Q: The target is shikimate kinase from Lachnospiraceae.

Target sequence: MKNIILIGFMGTGKTTVSNTLSKLLDLNQIDTDNLIKVKEKLNITQIFQKKGEQYFRDCETKILKELDKSKNFILSCGGGMALKEENRRLMKELGVVVWLSAAPQTILSRVETNMERPILNGNMNLSYIENLIKKREKYYENAADIMITTDGKTVDQICDEIIIKLQNSKI

Starting minibinder: SYIKEMKELLEIMEELIEEMAEEDDEDQVLAKALQIKNVIAYFKKIKKEAKGINTDDLVKELKKLEKEFKKLLKAFELD

Co-folded model of the target and the binder:
């Protein structure tokens, strides 16, 4: 089985989908941000503060270079990793790149449901999310072998679609 | 009072910034970023309504927190 590389904007359910697929397919799940945090012994913001943005971007690329593509895994990529052309090429070499897509309204709705401070749930900025997605869409499209829309679907439905599309990709 | 409300918003903003910096879940990072943007908007609305009241120290504190928030936005590619 080829490795599965999940990309997409925040709020598309990458972490939940990757964990569910890992159980269904009996594959190791790897999260790029968590792996960097463990290797550096710092969180992302500490890395930016202490070592700078370019160092963090180099860490992201280094993960892709160091992963052993002969080992079966599911990789959940941080939302900005696909913006760098070298990362897109490395992802395609590692396995099947699956783009989880959602409409801005869907992302906003999911984010609002998970907020812990209801008093601050007012005027969420739909246009802000729209603009962030528009900046990134061409890079996700360029990287992806498969695109799955997540709007109105359960995690199980999304995972089933991924599995079906992987089975239909050939021999 | 306007001053009390503005102080409460700054406290909430500072808490959200600290939580966002330590957040491991990118969906929660986005949620906190949107909440911070909303706090800033409410603060500026109250400041406009507080015309004639000296809010300079509170505005200075907002600008300090906005600088920290911009660093987080850049770190999470939300800028």
């Amino acid at each position: 089985m080829k490795n599965i590389i999940l990309i997409g904007f925040m709020g598309t359910g990458k972490t939940t989908v990757s964990n569910t697929l890992s159980k269904l397919l009996d594959l190791n799940q790897i999260d790029t941000d968590n792996l960097i945090k463990v290797k550096e012994k710092l969180n992302i913001t500490q890395i930016f503060q202490k070592k700078g943005e370019q160092y963090f971007r180099d860490c992201e690329t280094k993960i892709l270079k160091e992963l052993d593509k002969s080992k079966n895994f599911i990789l959940s990529c941080g939302g900005g990793m696909a913006l760098k052309e070298e990362n897109r090429r490395l992802m395609k070499e590692l396995g099947v790149v699956v783009w989880l897509s959602a409409a801005p309204q869907t992302i906003l709705s999911r984010v609002e449901t998970n907020m812990e401070r209801p008093i601050l749930n007012g005027n969420m900025n739909l246009s802000y999310i729209e603009n962030l997605i528009k900046k990134r869409e061409k890079y996700y499209e360029n990287a992806a072998d498969i695109m799955i829309t997540t709007d109105g679907k359960t995690v199980d439905q999304i995972c089933d679609e991924i599995i079906i599309k992987l089975q239909n990709s050939k021999i | 009072s306007y001053i009390k409300e503005m102080k409460e918003l700054l406290e909430i903003m500072e808490e959200l910034i600290e939580e966002m910096a330590e957040e491991d879940d990118e969906d929660q990072v986005l949620a906190k970023a949107l909440q911070i943007k909303n706090v800033i908007a409410y603060f500026k609305k109250i400041k406009k309504e507080a015309k004639g009241i000296n809010t300079d120290d509170l505005v200075k504190e907002l600008k300090k927190l906005e600088k920290e928030f911009k660093k987080l936005l850049k770190a999470f590619e939300l800028d």

A: Every structure and outcome here comes from a prediction model, with no lab measurement.

Q: What does Ile12Val/Glu19Asp/Lys74Leu do to the binder?

A: Affinity is expected to stay about the same, so the starting design remains the template, the best so far. Asp19 in helix 1 loses the salt bridge to the target's Arg117, and Leu74 in helix 3 loses the one to the target's Glu53. Val12 gives up only marginal contact. Neither bridge appears essential.

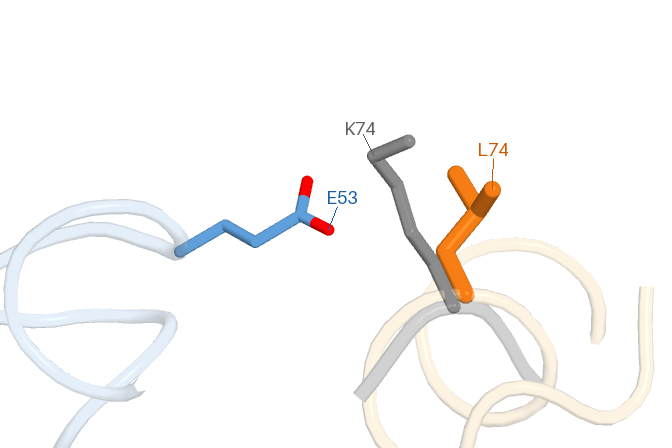
Lys74Leu beside the target's Glu53, with the old side chain gray, the new one orange and target residues blue. Each close-up shows one of several predicted models, with close polar atoms joined by dashes; the text goes by what most predictions agree on, which may be fewer bonds.

Q: What about Lys74Trp/Glu77Leu?

A: This is expected to reduce affinity sharply. Trp74 trades the Glu53 bridge for packing on the target's Phe48. In the binder's tail, Leu77 abandons the target's Arg57 and Gly80 for Met10 and Leu132, while neighboring Leu78 loses its hold on the target's Phe9, Met10 and Tyr128. A displaced tail may be the cost.

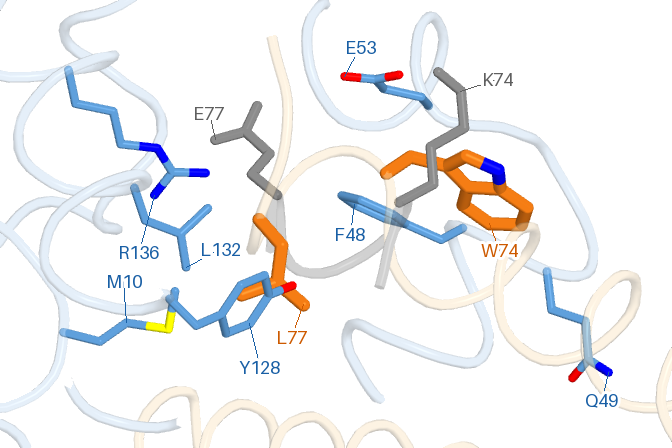
Lys74Trp/Glu77Leu with the target's Met10, Phe48, Glu53 and Leu132.

Q: How does Asn38Ser/Tyr42Glu fare?

A: It is expected to enhance affinity and becomes the template. In helix 2, Ser38 gives up asparagine's hydrogen bond to the backbone of the target's Leu120. Glu42 rests against Leu120, where tyrosine only grazed Ile119. Smaller side chains may fit this target loop better, though neither edit can be credited alone.

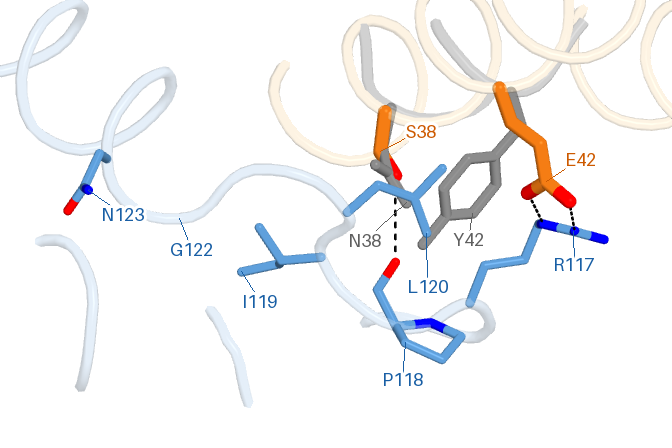
Asn38Ser/Tyr42Glu near the target's Ile119 and Leu120.

Q: And Ala31Ser/Lys37Ser/Glu42Pro, all in helix 2?

A: A large reduction in affinity is expected. Ser31 gains a hydrogen bond to the backbone of the target's Val111, but Ser37 loses lysine's packing on Tyr128, and Pro42 leaves Leu120. Proline lacks a backbone hydrogen-bond donor and may also disturb the helix.

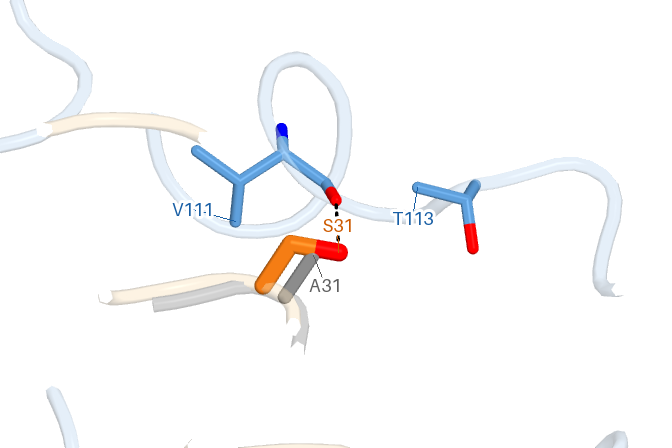
Ala31Ser beside the target's Val111 and Thr113.

Q: What happens with Glu77Arg alone?

A: Predicted affinity hardly moves. The salt bridge to the target's Arg57 becomes a like-charge encounter, but Arg77 pairs with Glu60, adds packing on Leu83 and keeps the backbone hydrogen bond to Arg136. This pocket seems to accept either charge.

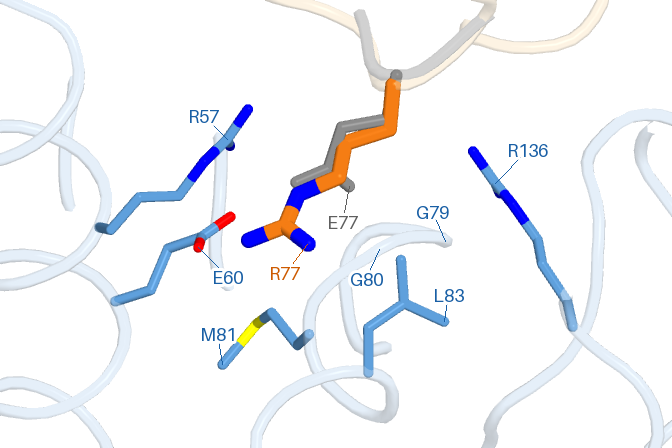
Glu77Arg among the target's Arg57, Glu60, Leu83 and Arg136.

Q: Does Tyr2Lys matter?

A: No real change in affinity is expected. At the start of helix 1, neither side chain makes lasting contact with the target.

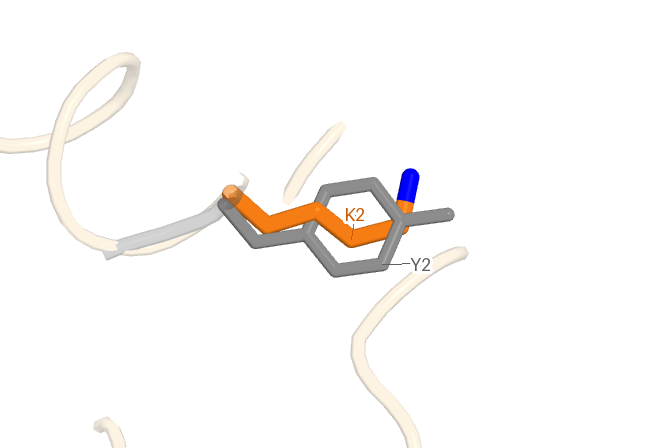
Tyr2Lys, with the old binder laid onto the new pose and no target residue near enough to draw.

Q: What comes of Asp24Leu/Leu73Ala?

A: The pair is expected to reduce affinity. In the loop between helices 1 and 2, Leu24 replaces a salt bridge to the target's Lys37 with packing alone. Ala73 in helix 3 loses a faint contact with Tyr128. The loop may prefer a polar residue, or alanine may weaken the binder's own packing.

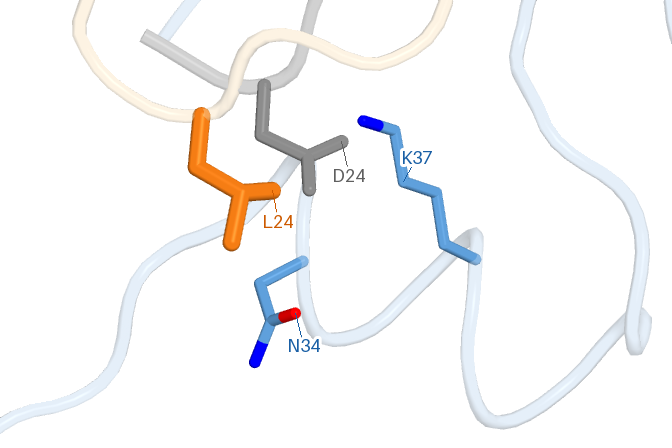
Asp24Leu near the target's Asn34 and Lys37.

Q: How about Leu30Phe in helix 2?

A: Expected affinity is about level, so leucine stays. The ring keeps the target's Met10 and Val111 and also reaches Phe9, Ile129 and Leu132. Meanwhile, the binder's Phe76 loses Thr45 and its Leu78 loses Phe9, perhaps offsetting the gain.

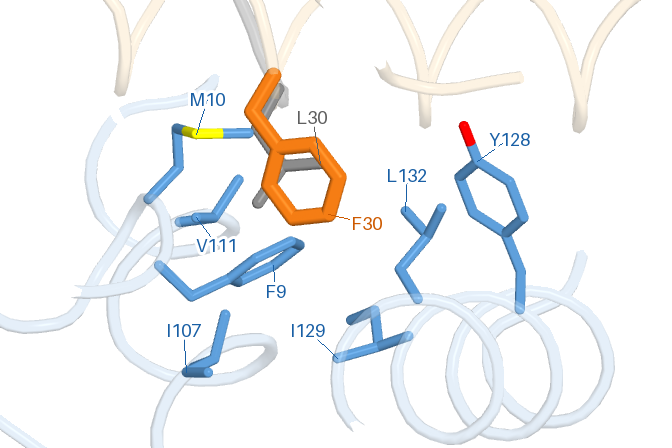
Leu30Phe among the target's Phe9, Met10, Val111, Ile129 and Leu132.

Q: And Leu30Tyr/Asp79Met?

A: This mutant is expected to reduce affinity greatly. Tyr30 keeps the target's Met10 and gains Leu132 but loses Val111. At the binder's end, Met79 drops aspartate's slight contacts with Leu132 and Lys135. Since phenylalanine is tolerated, tyrosine's hydroxyl may suit this nonpolar patch poorly, though Met79 could also be responsible.

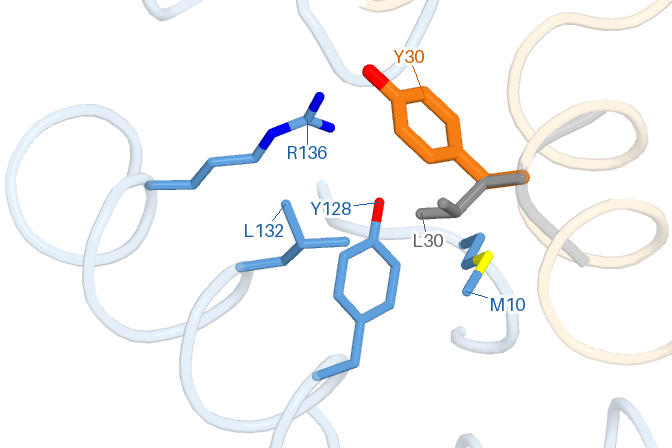
Leu30Tyr near the target's Met10, Tyr128 and Leu132, with the old binder laid onto the new pose.

Q: What does Lys37Arg/Glu42Gln/Leu73Tyr do?

A: It leaves predicted affinity essentially unchanged, and the template stands. The binder's Arg37 still lies against the target's Tyr128 and adds a hydrogen bond to Asn125. Gln42 only brushes Leu120, and Tyr73 finds no stable partner, so gains and losses may cancel.

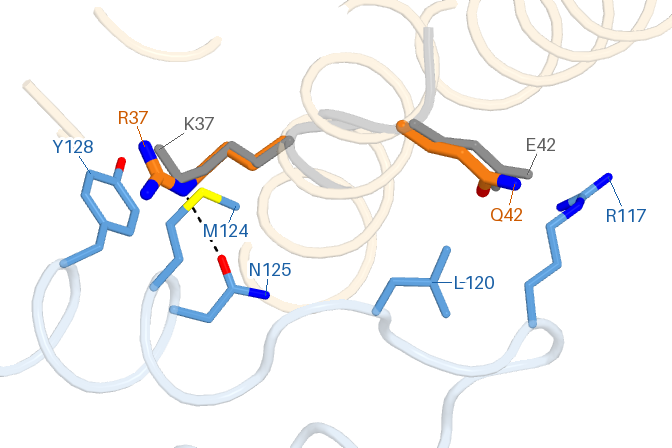
Lys37Arg/Glu42Gln with the target's Leu120, Asn125 and Tyr128.

Q: What about Leu9Phe/Val29Lys/Glu42Tyr?

A: Together they are expected to reduce affinity. Position 9 in helix 1 stays out of contact, and Lys29 in helix 2 swaps a light touch on the target's Met10 for others on Asp33 and Ile44. Tyr42 loses most of glutamate's contact with Leu120, which hints that glutamate contributes to the earlier gain.

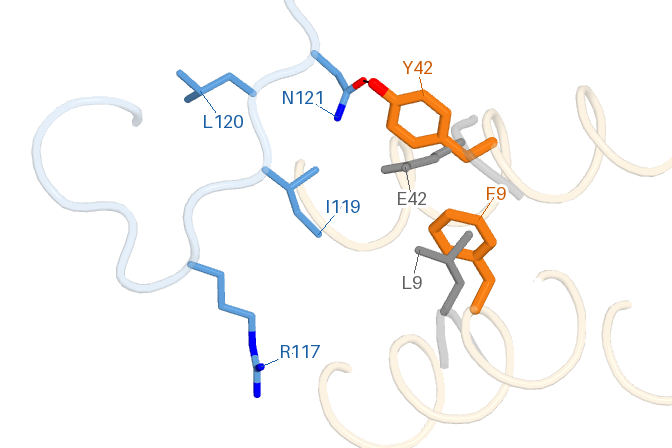
Leu9Phe/Glu42Tyr near the target's Arg117, Ile119 and Leu120.

Q: And Lys37Arg by itself?

A: Alone, it is expected to enhance affinity, and it joins the template. Like lysine, arginine packs on the target's Tyr128, but it also contacts Met124 and hydrogen-bonds to that residue's backbone and to Asn125. Its broad guanidinium group can serve several acceptors at once. Gln42, Tyr73 or both apparently mask this benefit in the earlier mutant.

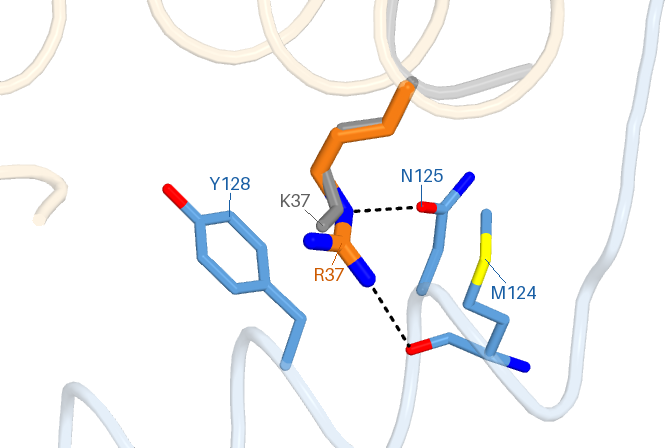
Lys37Arg with the target's Met124, Asn125 and Tyr128.

Q: How does Glu15Tyr/Ala41Val/Leu73Val compare?

A: Reduced affinity is expected. Tyr15 in helix 1 forfeits a salt bridge to the target's Arg117, while Val73 still only skims Tyr128. Val41 in helix 2 packs on Met124 as alanine does, but the binder's Arg37 loses its hydrogen bond there. Either lost polar contact could matter.

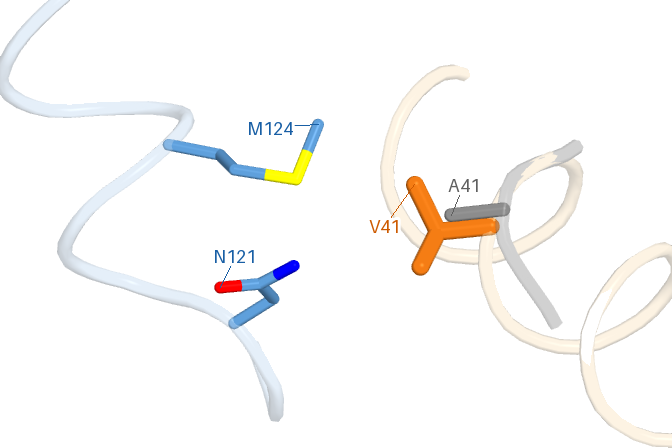
Ala41Val beside the target's Asn121 and Met124.

Q: What does Leu30Phe do on this template?

A: Again, no clear shift in affinity is predicted. The ring adds the target's Phe9 and Ile129 to Met10 and Val111, while the binder's Phe76 loses Thr45 and its Glu77 loses Gly80. The extra bulk seems merely to redistribute contacts.

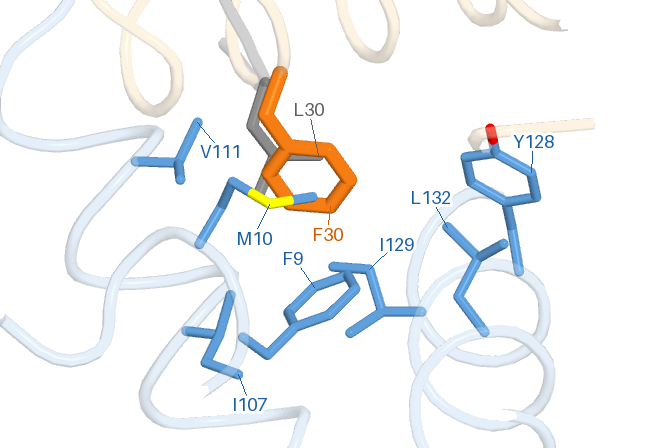
Leu30Phe with the target's Phe9, Met10, Val111 and Ile129.

Q: And Glu15Leu/Ala31Arg/Glu77Ile?

A: These are expected to reduce affinity steeply. Leu15 cannot bridge to the target's Arg117. Arg31 presses on Val111 and Met115 and bonds to the Val111 backbone, while the binder's Arg37 loses both hydrogen bonds. Ile77 leaves Arg57 for Met10 and Leu132, as Leu77 does, suggesting that branched nonpolar residues pull the tail out of place.

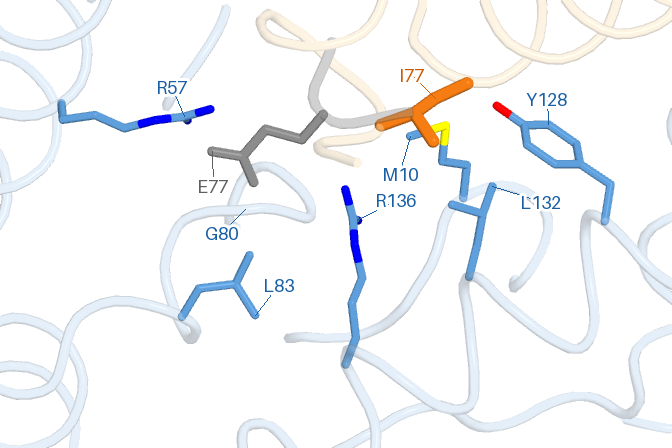
Glu77Ile with the target's Met10, Arg57, Leu132 and Arg136.

Q: What about Glu15Tyr/Leu78Asp/Asp79Gln?

A: Expected affinity falls a long way. Tyr15 again lacks the Arg117 bridge. Asp78 loses leucine's packing on the target's Phe9 and Met10 and its backbone bond to Tyr128, landing near the like-charged Glu53. Both it and Gln79 now bond to Arg57 through their backbones. The tail has probably lost a hydrophobic anchor.

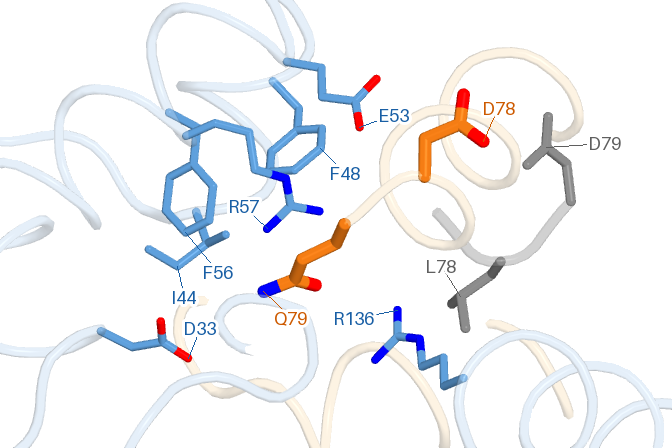
Leu78Asp/Asp79Gln near the target's Phe48, Glu53 and Arg57, with the old binder laid onto the new pose.

Q: How does Asp24Ser/Glu77Gly fare?

A: Affinity is expected to hold roughly steady, and the template is kept. Ser24 loses the bridge to the target's Lys37, and Gly77 retains only the backbone bond to Arg136. Neither acidic side chain seems necessary, so the earlier losses with Leu24, Leu77 and Ile77 probably involve more than a missing charge.

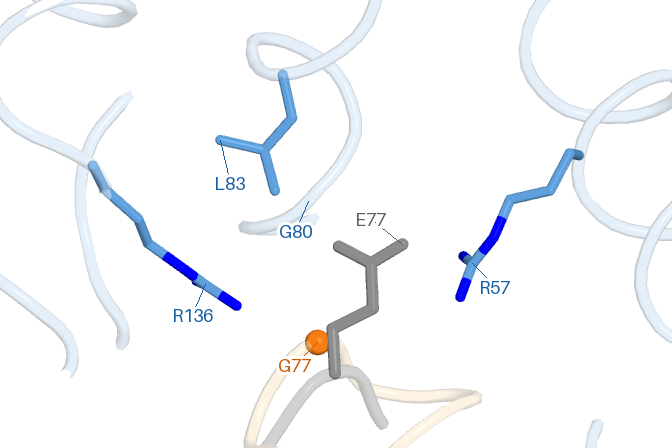
Glu77Gly with the target's Arg57, Gly80, Leu83 and Arg136.

Q: And Ile12Glu/Asp24Asn/Phe76Trp?

A: This mutant is expected to enhance affinity and becomes the template. Glu12 loses most of isoleucine's contact with the target's Arg117. Asn24 exchanges the Lys37 bridge for packing on Lys37 and Ile44 and hydrogen bonds to the Asp33 and Ile44 backbones. Unlike aspartate, its amide can donate as well as accept. Trp76 in helix 3 keeps Ile44 and trades Thr45 for Met10, spanning two nonpolar residues. No single edit can be credited.

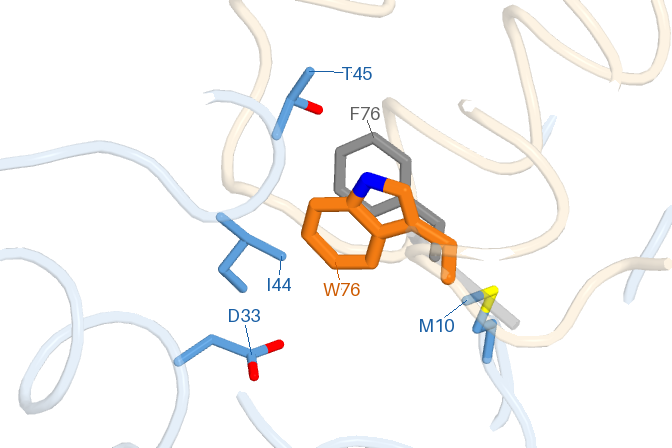
Phe76Trp among the target's Met10, Asp33, Ile44 and Thr45.

Q: Which design is best overall?

A: That last mutant, carrying Ile12Glu/Asp24Asn/Lys37Arg/Asn38Ser/Tyr42Glu/Phe76Trp. Its modelled interface is confident, and its expected affinity is far above the starting design's.

Final sequence: SYIKEMKELLEEMEELIEEMAEENDEDQVLAKALQIRSVIAEFKKIKKEAKGINTDDLVKELKKLEKEFKKLLKAWELD

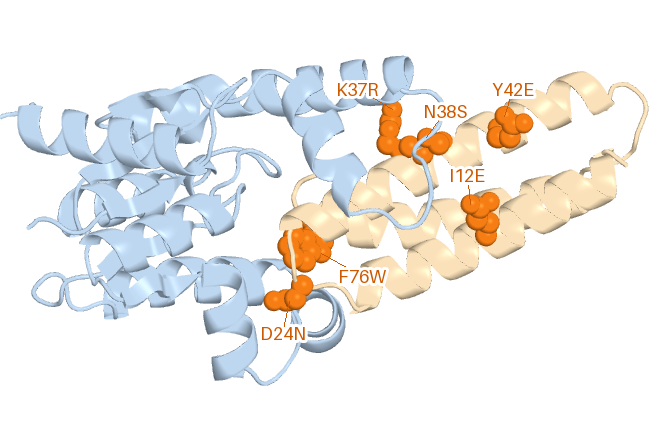
The final complex, with the target pale blue, the binder pale orange and side chains that differ from the start as orange spheres.

Q: What does this target want from a binder?

A: The predictions favor nonpolar packing around the target's Met10, supplied by leucine or phenylalanine at binder position 30, an aromatic at 76 and leucine at 78. On helix 2, Leu34 covers the target's Tyr128 and Ile129, and Arg37, the only gain isolated to one edit, reaches Asn125 and Tyr128. Ser38 with Glu42, and Asn24 with Glu12 and Trp76, are favored as groups. Position 77 tolerates glutamate, arginine or glycine, all of which keep the backbone bond to the target's Arg136.

The predictions disfavor leucine or isoleucine at 77, aspartate at 78, tyrosine at 30, leucine at 24, proline at 42 and replacing Glu15 or Ala31, although each of these appears only alongside other edits.